User: The target is Immunity protein 50 from Myroides odoratus.

Target sequence: MMNILDIVDNSTFLNKIYPDGLVHFSLGNFVLTQDRITMVLHEETEPAIRVEKWSEWGKDYNIVAIELLGTVIHKATINNWQNNKESVSFEQDIFVQDDQLNIQFKGVDWHIEFALSTLVFQRCSTYLKS

Starting minibinder: MSLEERITEFLKKKYPDAEINFFRQEPDGRSAIFFIFKGDVVLPVRVTIDEKGNYKQEPWPPN

A model of the two together, with the target as the first chain:
Amino acid sequence: MMNILDIVDNSTFLNKIYPDGLVHFSLGNFVLTQDRITMVLHEETEPAIRVEKWSEWGKDYNIVAIELLGTVIHKATINNWQNNKESVSFEQDIFVQDDQLNIQFKGVDWHIEFALSTLVFQRCSTYLKS
Amino acid sequence: MSLEERITEFLKKKYPDAEINFFRQEPDGRSAIFFIFKGDVVLPVRVTIDEKGNYKQEPWPPN
């Protein structure tokens, strides 16, 4: 099973701070237009490398918010997204088929699915969740 | 020389022992984002070359 970082383009920084991939994240906001999706993943794991600007894990931040841009959208299915409780506990299925990146996330009573041509790392930021 | 190559040279002189990774060029055509890996620390930066050819470096994303 592929990790979502395996399909993210321009991900050198992310692969260095998360050499084991993104394994403990919740789904944040996403914005869907006709030809693109911006999604934010909230990773709750300490980075493997200190990022100077972010200061101390656990004291100054405990979330790395990672923004990804997906284009072109070949398929988008959103079922009961309002039922997502920002849990890190959900099923992931990431695969490549017919040169399309397939992303499926499924939780209790909700499911989202995207088929995209590319998924590109845009930026990240940090915050402290109580 | 490309914007990427010019800024890479600048950063290599400023941080001779660091790994300099280009991330992307900004739409303005004068700025680019780089990651500077100094041992176990990384500095994400935006570097701009102004009209006079001066280099300006700031943390990225900006605060």

All structures and binding effects discussed here are computed predictions, not measurements.

Binder F23, on the first strand, rests against target N10, F121 and Q122, and its backbone hydrogen-bonds to N10. Would F to V at position 23 be expected to raise or lower binding?

Model: Lower it, most likely, and by a lot. The variant has no reliably predicted pose. Valine is probably too short to cover the surface the ring spans.

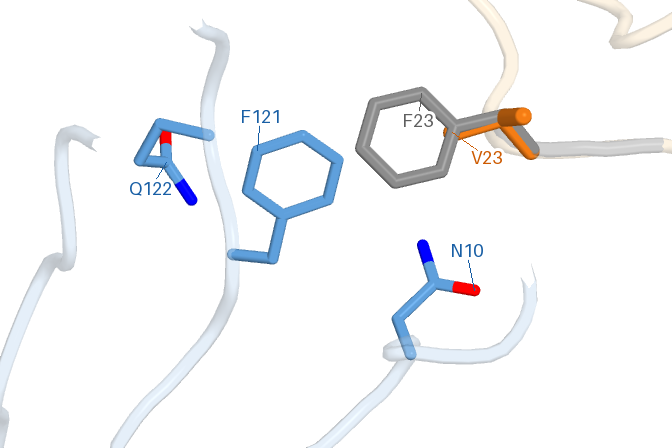
F to V at position 23, overlaid on the parent's pose, with the old side chain gray, the new one orange and target N10, F121 and Q122 blue. Each close-up shows one of several predicted models, with close polar atoms joined by dashes; the text follows the consensus of the predictions, so the two can differ.

User: Binder V41, on the third strand, touches target E52. With V to W at position 41, does predicted binding drop?

Model: Yes, it drops, and the binder's placement becomes uncertain. The bulky indole may be hard to fit against this target loop.

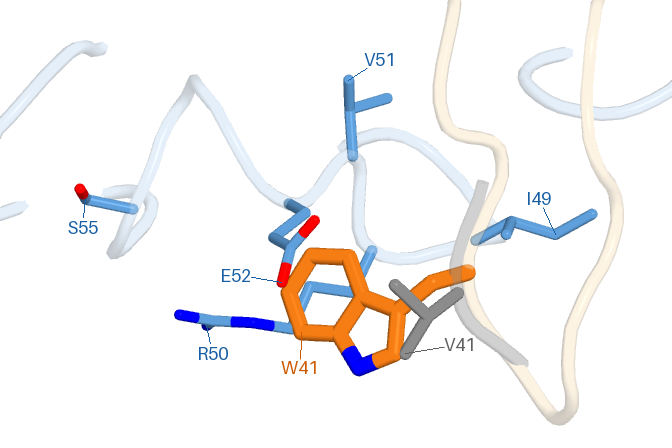
V to W at position 41, overlaid on the parent's pose, near target R50, V51 and E52.

User: Would you expect F to Q at position 23, removing the ring from target N10, F121 and Q122, to destabilise the complex?

Model: Yes, it is likely to be severely destabilised. No dependable pose emerges. Glutamine is longer than valine, but its polar amide seems a poor substitute for a flat hydrophobic face.

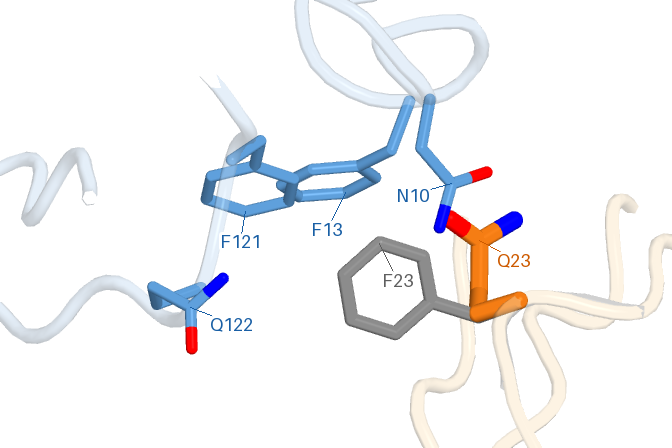
F to Q at position 23, overlaid on the parent's pose, near target N10, F121 and Q122.

User: Binder F35, on the second strand, lies against target F13. Does F to K at position 35 cost predicted affinity?

Model: Yes, a large loss is predicted, with no trustworthy pose. Lysine probably puts a charge where two nonpolar rings met.

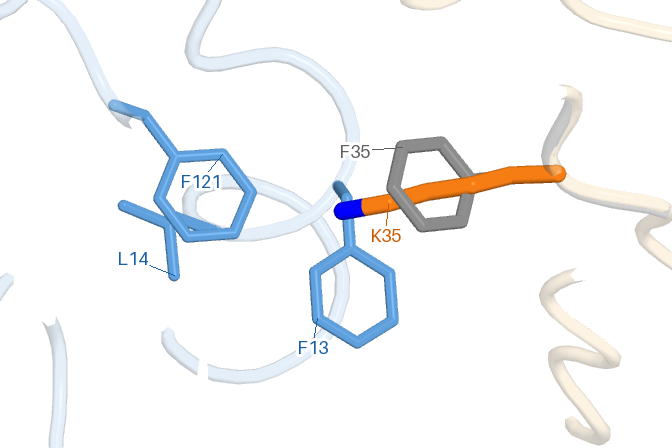
F to K at position 35, overlaid on the parent's pose, near target F13, L14 and F121.

User: At that same contact with target F13, should F to M at position 35 raise or lower predicted binding?

Model: Lower it, most likely, though less than lysine. The pose is again uncertain. Methionine is nonpolar, which suggests that the ring's shape matters too.

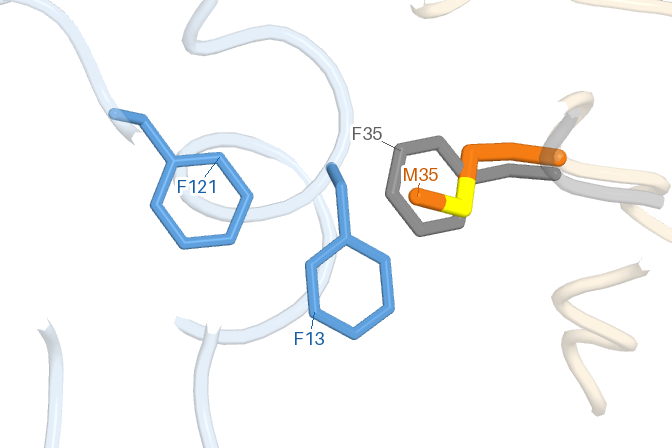
F to M at position 35, beside target F13 and F121.

User: Binder R24, on the first strand, hydrogen-bonds to the backbone of target Q122 and sits near the similarly charged R123. With R to Q at position 24, does modelled binding drop?

Model: No, it holds about steady, and the parent stays. Glutamine only grazes target Q122. Relief from charge repulsion may offset the lost hydrogen bond.

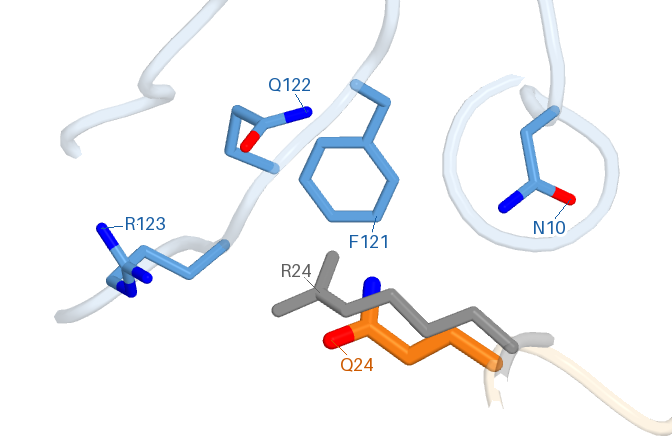
R to Q at position 24, beside target Q122 and R123.

User: Binder N21, also on the first strand, just brushes target T12 and K16. Would you expect N to W at position 21 to destabilise the complex?

Model: Yes, it is likely destabilised. The binder cannot be placed with confidence, perhaps because there is too little room for tryptophan.

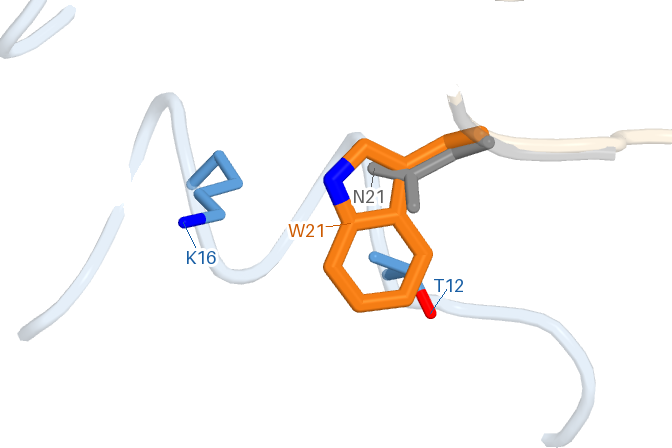
N to W at position 21, beside target T12 and K16.

User: Binder L43, on the third strand, leans on target E52. Does L to I at position 43 cost predicted affinity?

Model: No, a gain is predicted, and this variant becomes the parent. Isoleucine also touches target E52, so the contacts do not explain the gain. Branching next to the backbone suits strands and may steady this one.

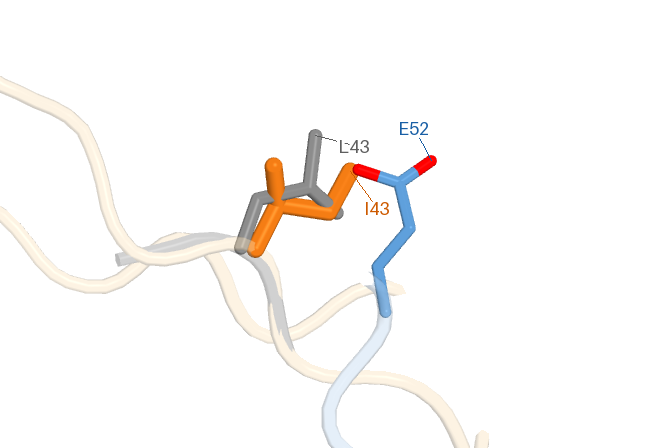
L to I at position 43, beside target E52.

User: Binder E19, on the first strand, forms a salt bridge with target K16. Would E to M at position 19 be expected to raise or lower binding?

Model: Neither; it likely stays about the same, and the mutation is not kept. Methionine scarcely reaches target K16, suggesting that the salt bridge adds little overall.

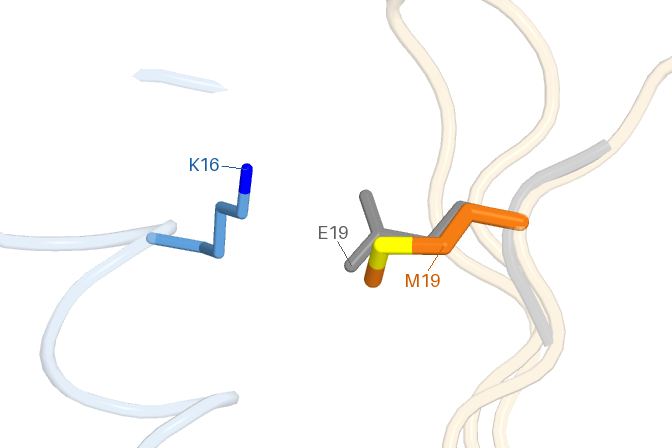
E to M at position 19, beside target K16.

User: The binder's terminal N63 hydrogen-bonds through its backbone to target K53. With N to Q at position 63, does predicted binding drop?

Model: Yes, sharply, and no reliable pose remains. A backbone contact does not explain why one extra methylene in the side chain costs so much.

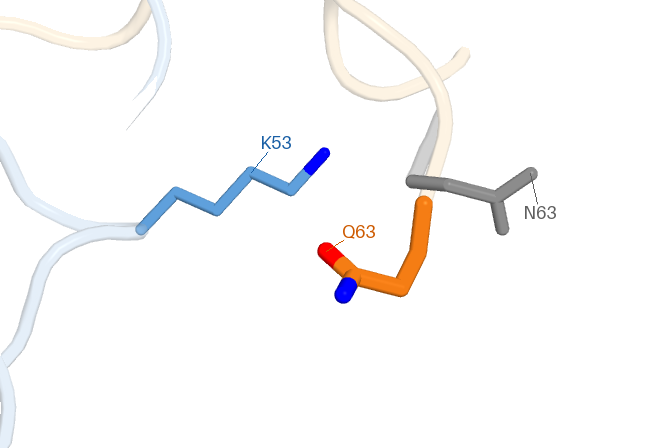
N to Q at position 63, beside target K53.

User: Would you expect F to Y at position 35, on the ring that meets target F13, to destabilise the complex?

Model: Yes, it is likely destabilised. Tyrosine keeps the contact with target F13, but its hydroxyl may be poorly accommodated in these nonpolar surroundings.

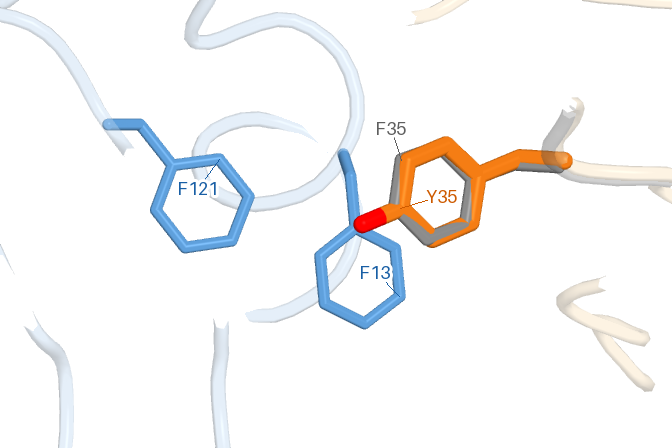
F to Y at position 35, beside target F13 and F121.

User: Binder R24 still hydrogen-bonds to the backbone of target Q122. Does R to H at position 24 cost predicted affinity?

Model: Yes, a loss is predicted. Histidine gives up the bond and only skims target Q122. Glutamine does likewise without penalty, so the lost bond alone cannot explain this; the rigid ring may fit less well.

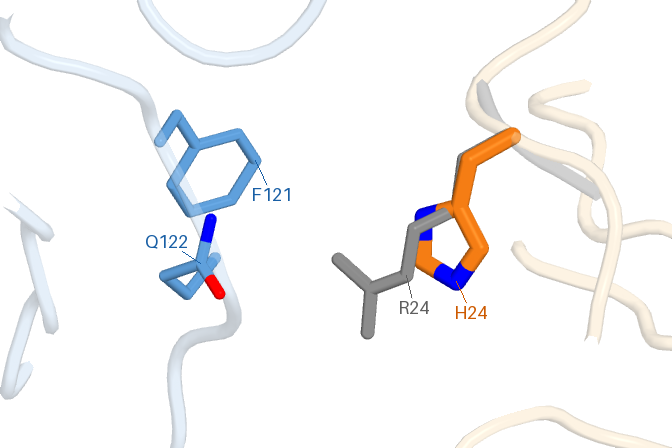
R to H at position 24, beside target F121 and Q122.

User: In this parent, binder V41 contacts target R50 and E52. Should V to E at position 41 raise or lower predicted binding?

Model: Lower it, most likely, and steeply. The pose is unresolved. Repulsion from target E52 may outweigh any attraction to R50.

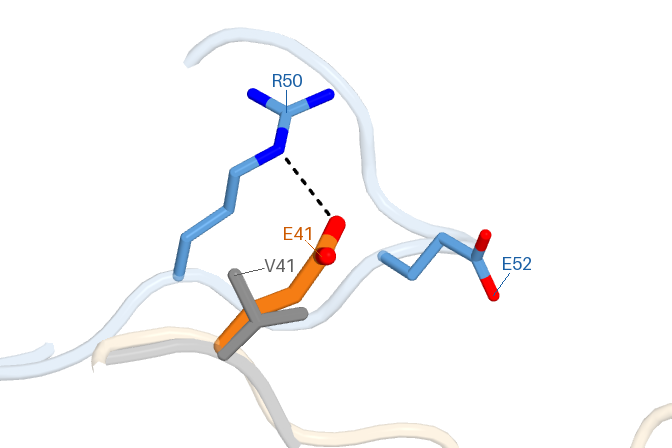
V to E at position 41, beside target R50 and E52.

User: With I43 in the parent, binder F23 keeps its contacts with target N10, F121 and Q122. Does predicted binding drop with F to V at position 23 in this background?

Model: Yes, it again falls heavily, with no credible pose. The mutation at position 43 apparently cannot make up for the missing ring.

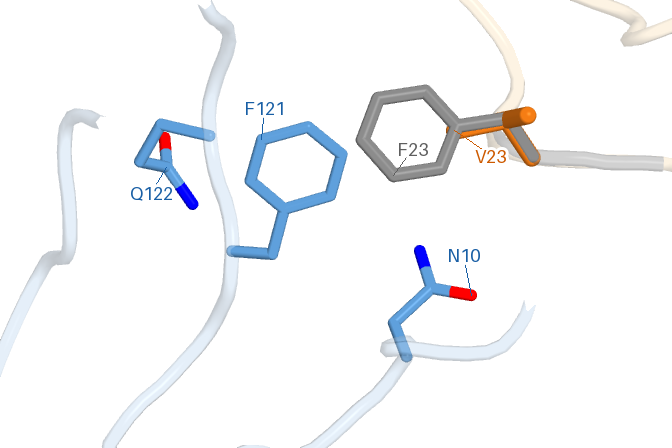
F to V at position 23, overlaid on the parent's pose, near target N10, F121 and Q122.

User: Binder I43 sits against target E52. Would you expect I to N at position 43 to destabilise the complex?

Model: Yes, it is likely destabilised. Asparagine keeps the contact and even adds a hydrogen bond to target E52. That bond may not repay the cost of shedding water, and asparagine suits strands less well.

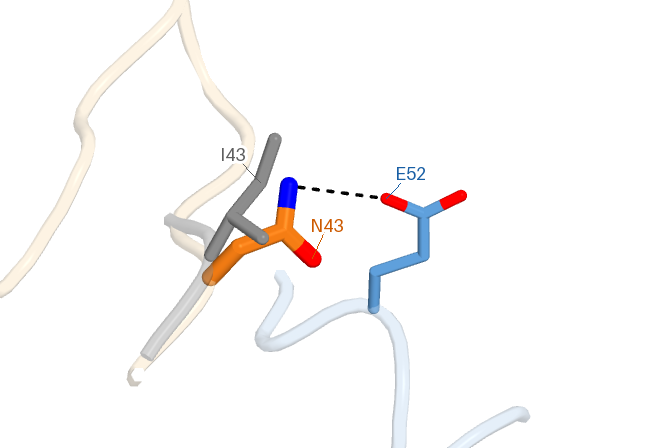
I to N at position 43, beside target E52.

User: Binder V42, on the third strand, nestles among target F13, I49 and V51 and pairs its backbone with those of R50 and E52. Does V to L at position 42 cost predicted affinity?

Model: Yes, the predicted loss is large, and the binder's position becomes unclear. Leucine may overfill a snug site and push the paired backbones apart.

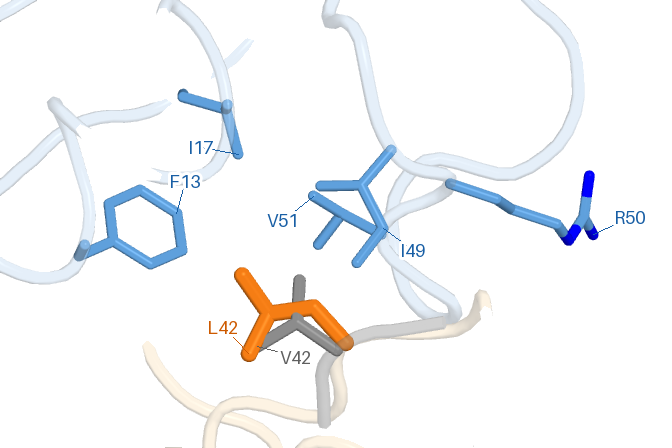
V to L at position 42, beside target F13, I17, I49 and V51.

User: Binder D40, in a loop, shares a backbone-to-backbone hydrogen bond with target R50. Would D to W at position 40 be expected to raise or lower binding?

Model: Lower it, most likely. The bond survives, so the contacts offer no explanation. Aspartate may simply suit the turn better.

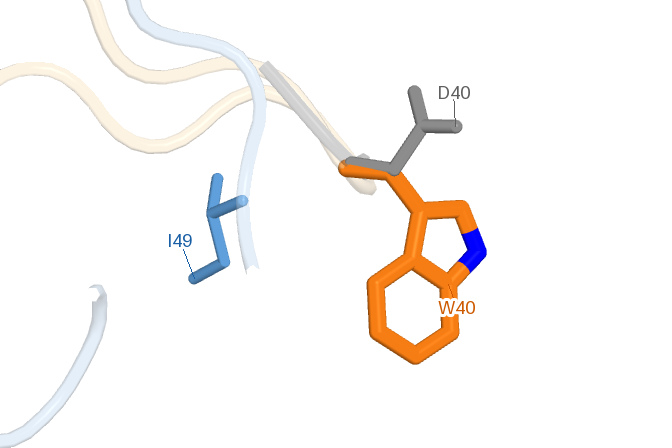
D to W at position 40, beside target I49.

User: Binder P61, in the tail, makes a backbone hydrogen bond to target K53. With P to L at position 61, does predicted binding drop?

Model: No, it climbs, and this variant becomes the parent. Leucine lies against target K53 in place of that bond. Elsewhere, binder F37 gains contact with target T12, while binder V41 loses its packing against target E52. A more flexible tail with a larger nonpolar side chain may settle better.

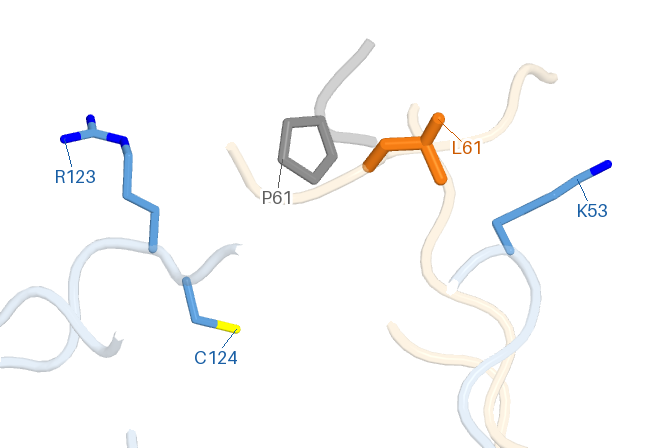
P to L at position 61, beside target K53, R123 and C124.

User: Binder V41 now only brushes target R50 and E52. Does V to L at position 41 cost predicted affinity?

Model: No, a large gain is predicted, and the mutation is kept. Leucine packs against both residues, probably supplying reach without tryptophan's bulk or glutamate's charge. The tail may contribute too: binder L61 gains a backbone hydrogen bond to target W54 and contact with target R123, and binder N63 pairs backbones with target K53.

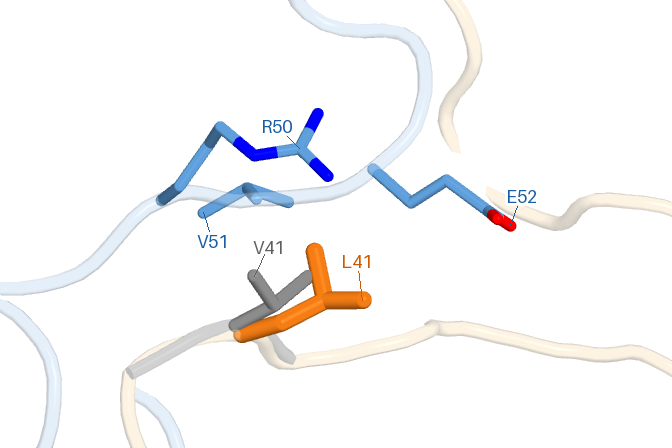
V to L at position 41, beside target R50, V51 and E52.

User: Which design is best overall?

Model: The one combining L to I at position 43, P to L at position 61 and V to L at position 41. It is predicted to bind far better than the start, with a confidently modelled interface.

Final sequence: MSLEERITEFLKKKYPDAEINFFRQEPDGRSAIFFIFKGDLVIPVRVTIDEKGNYKQEPWLPN

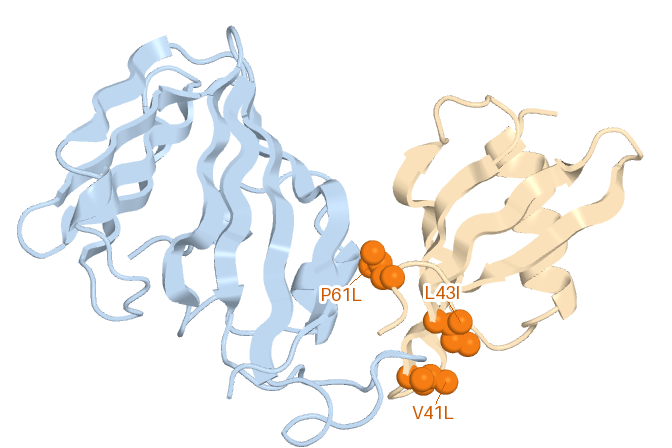
The final complex, with the target pale blue, the binder pale orange and the mutated side chains as orange spheres.

User: What does this target want from a binder?

Model: The predictions favor a closely fitted hydrophobic centre: binder F23 against target N10, F121 and Q122, binder F35 against target F13, and a small V42 on the binder strand that pairs with target R50 and E52. On either side of V42, they favor aliphatic side chains, leucine at 41 and isoleucine at 43. In the tail they favor leucine at 61, which ends up against target R123 and C124, and asparagine at 63, which hydrogen-bonds to target K53, W54 and T126.

The binder's charges at 19 and 24 each appear dispensable, although histidine at 24 is disfavored. The predictions argue against replacing the phenylalanines at 23 and 35, lengthening 42 or 63, and placing tryptophan at 21, 40 or 41. They also disfavor glutamate at 41 and asparagine at 43, even though the latter adds a hydrogen bond.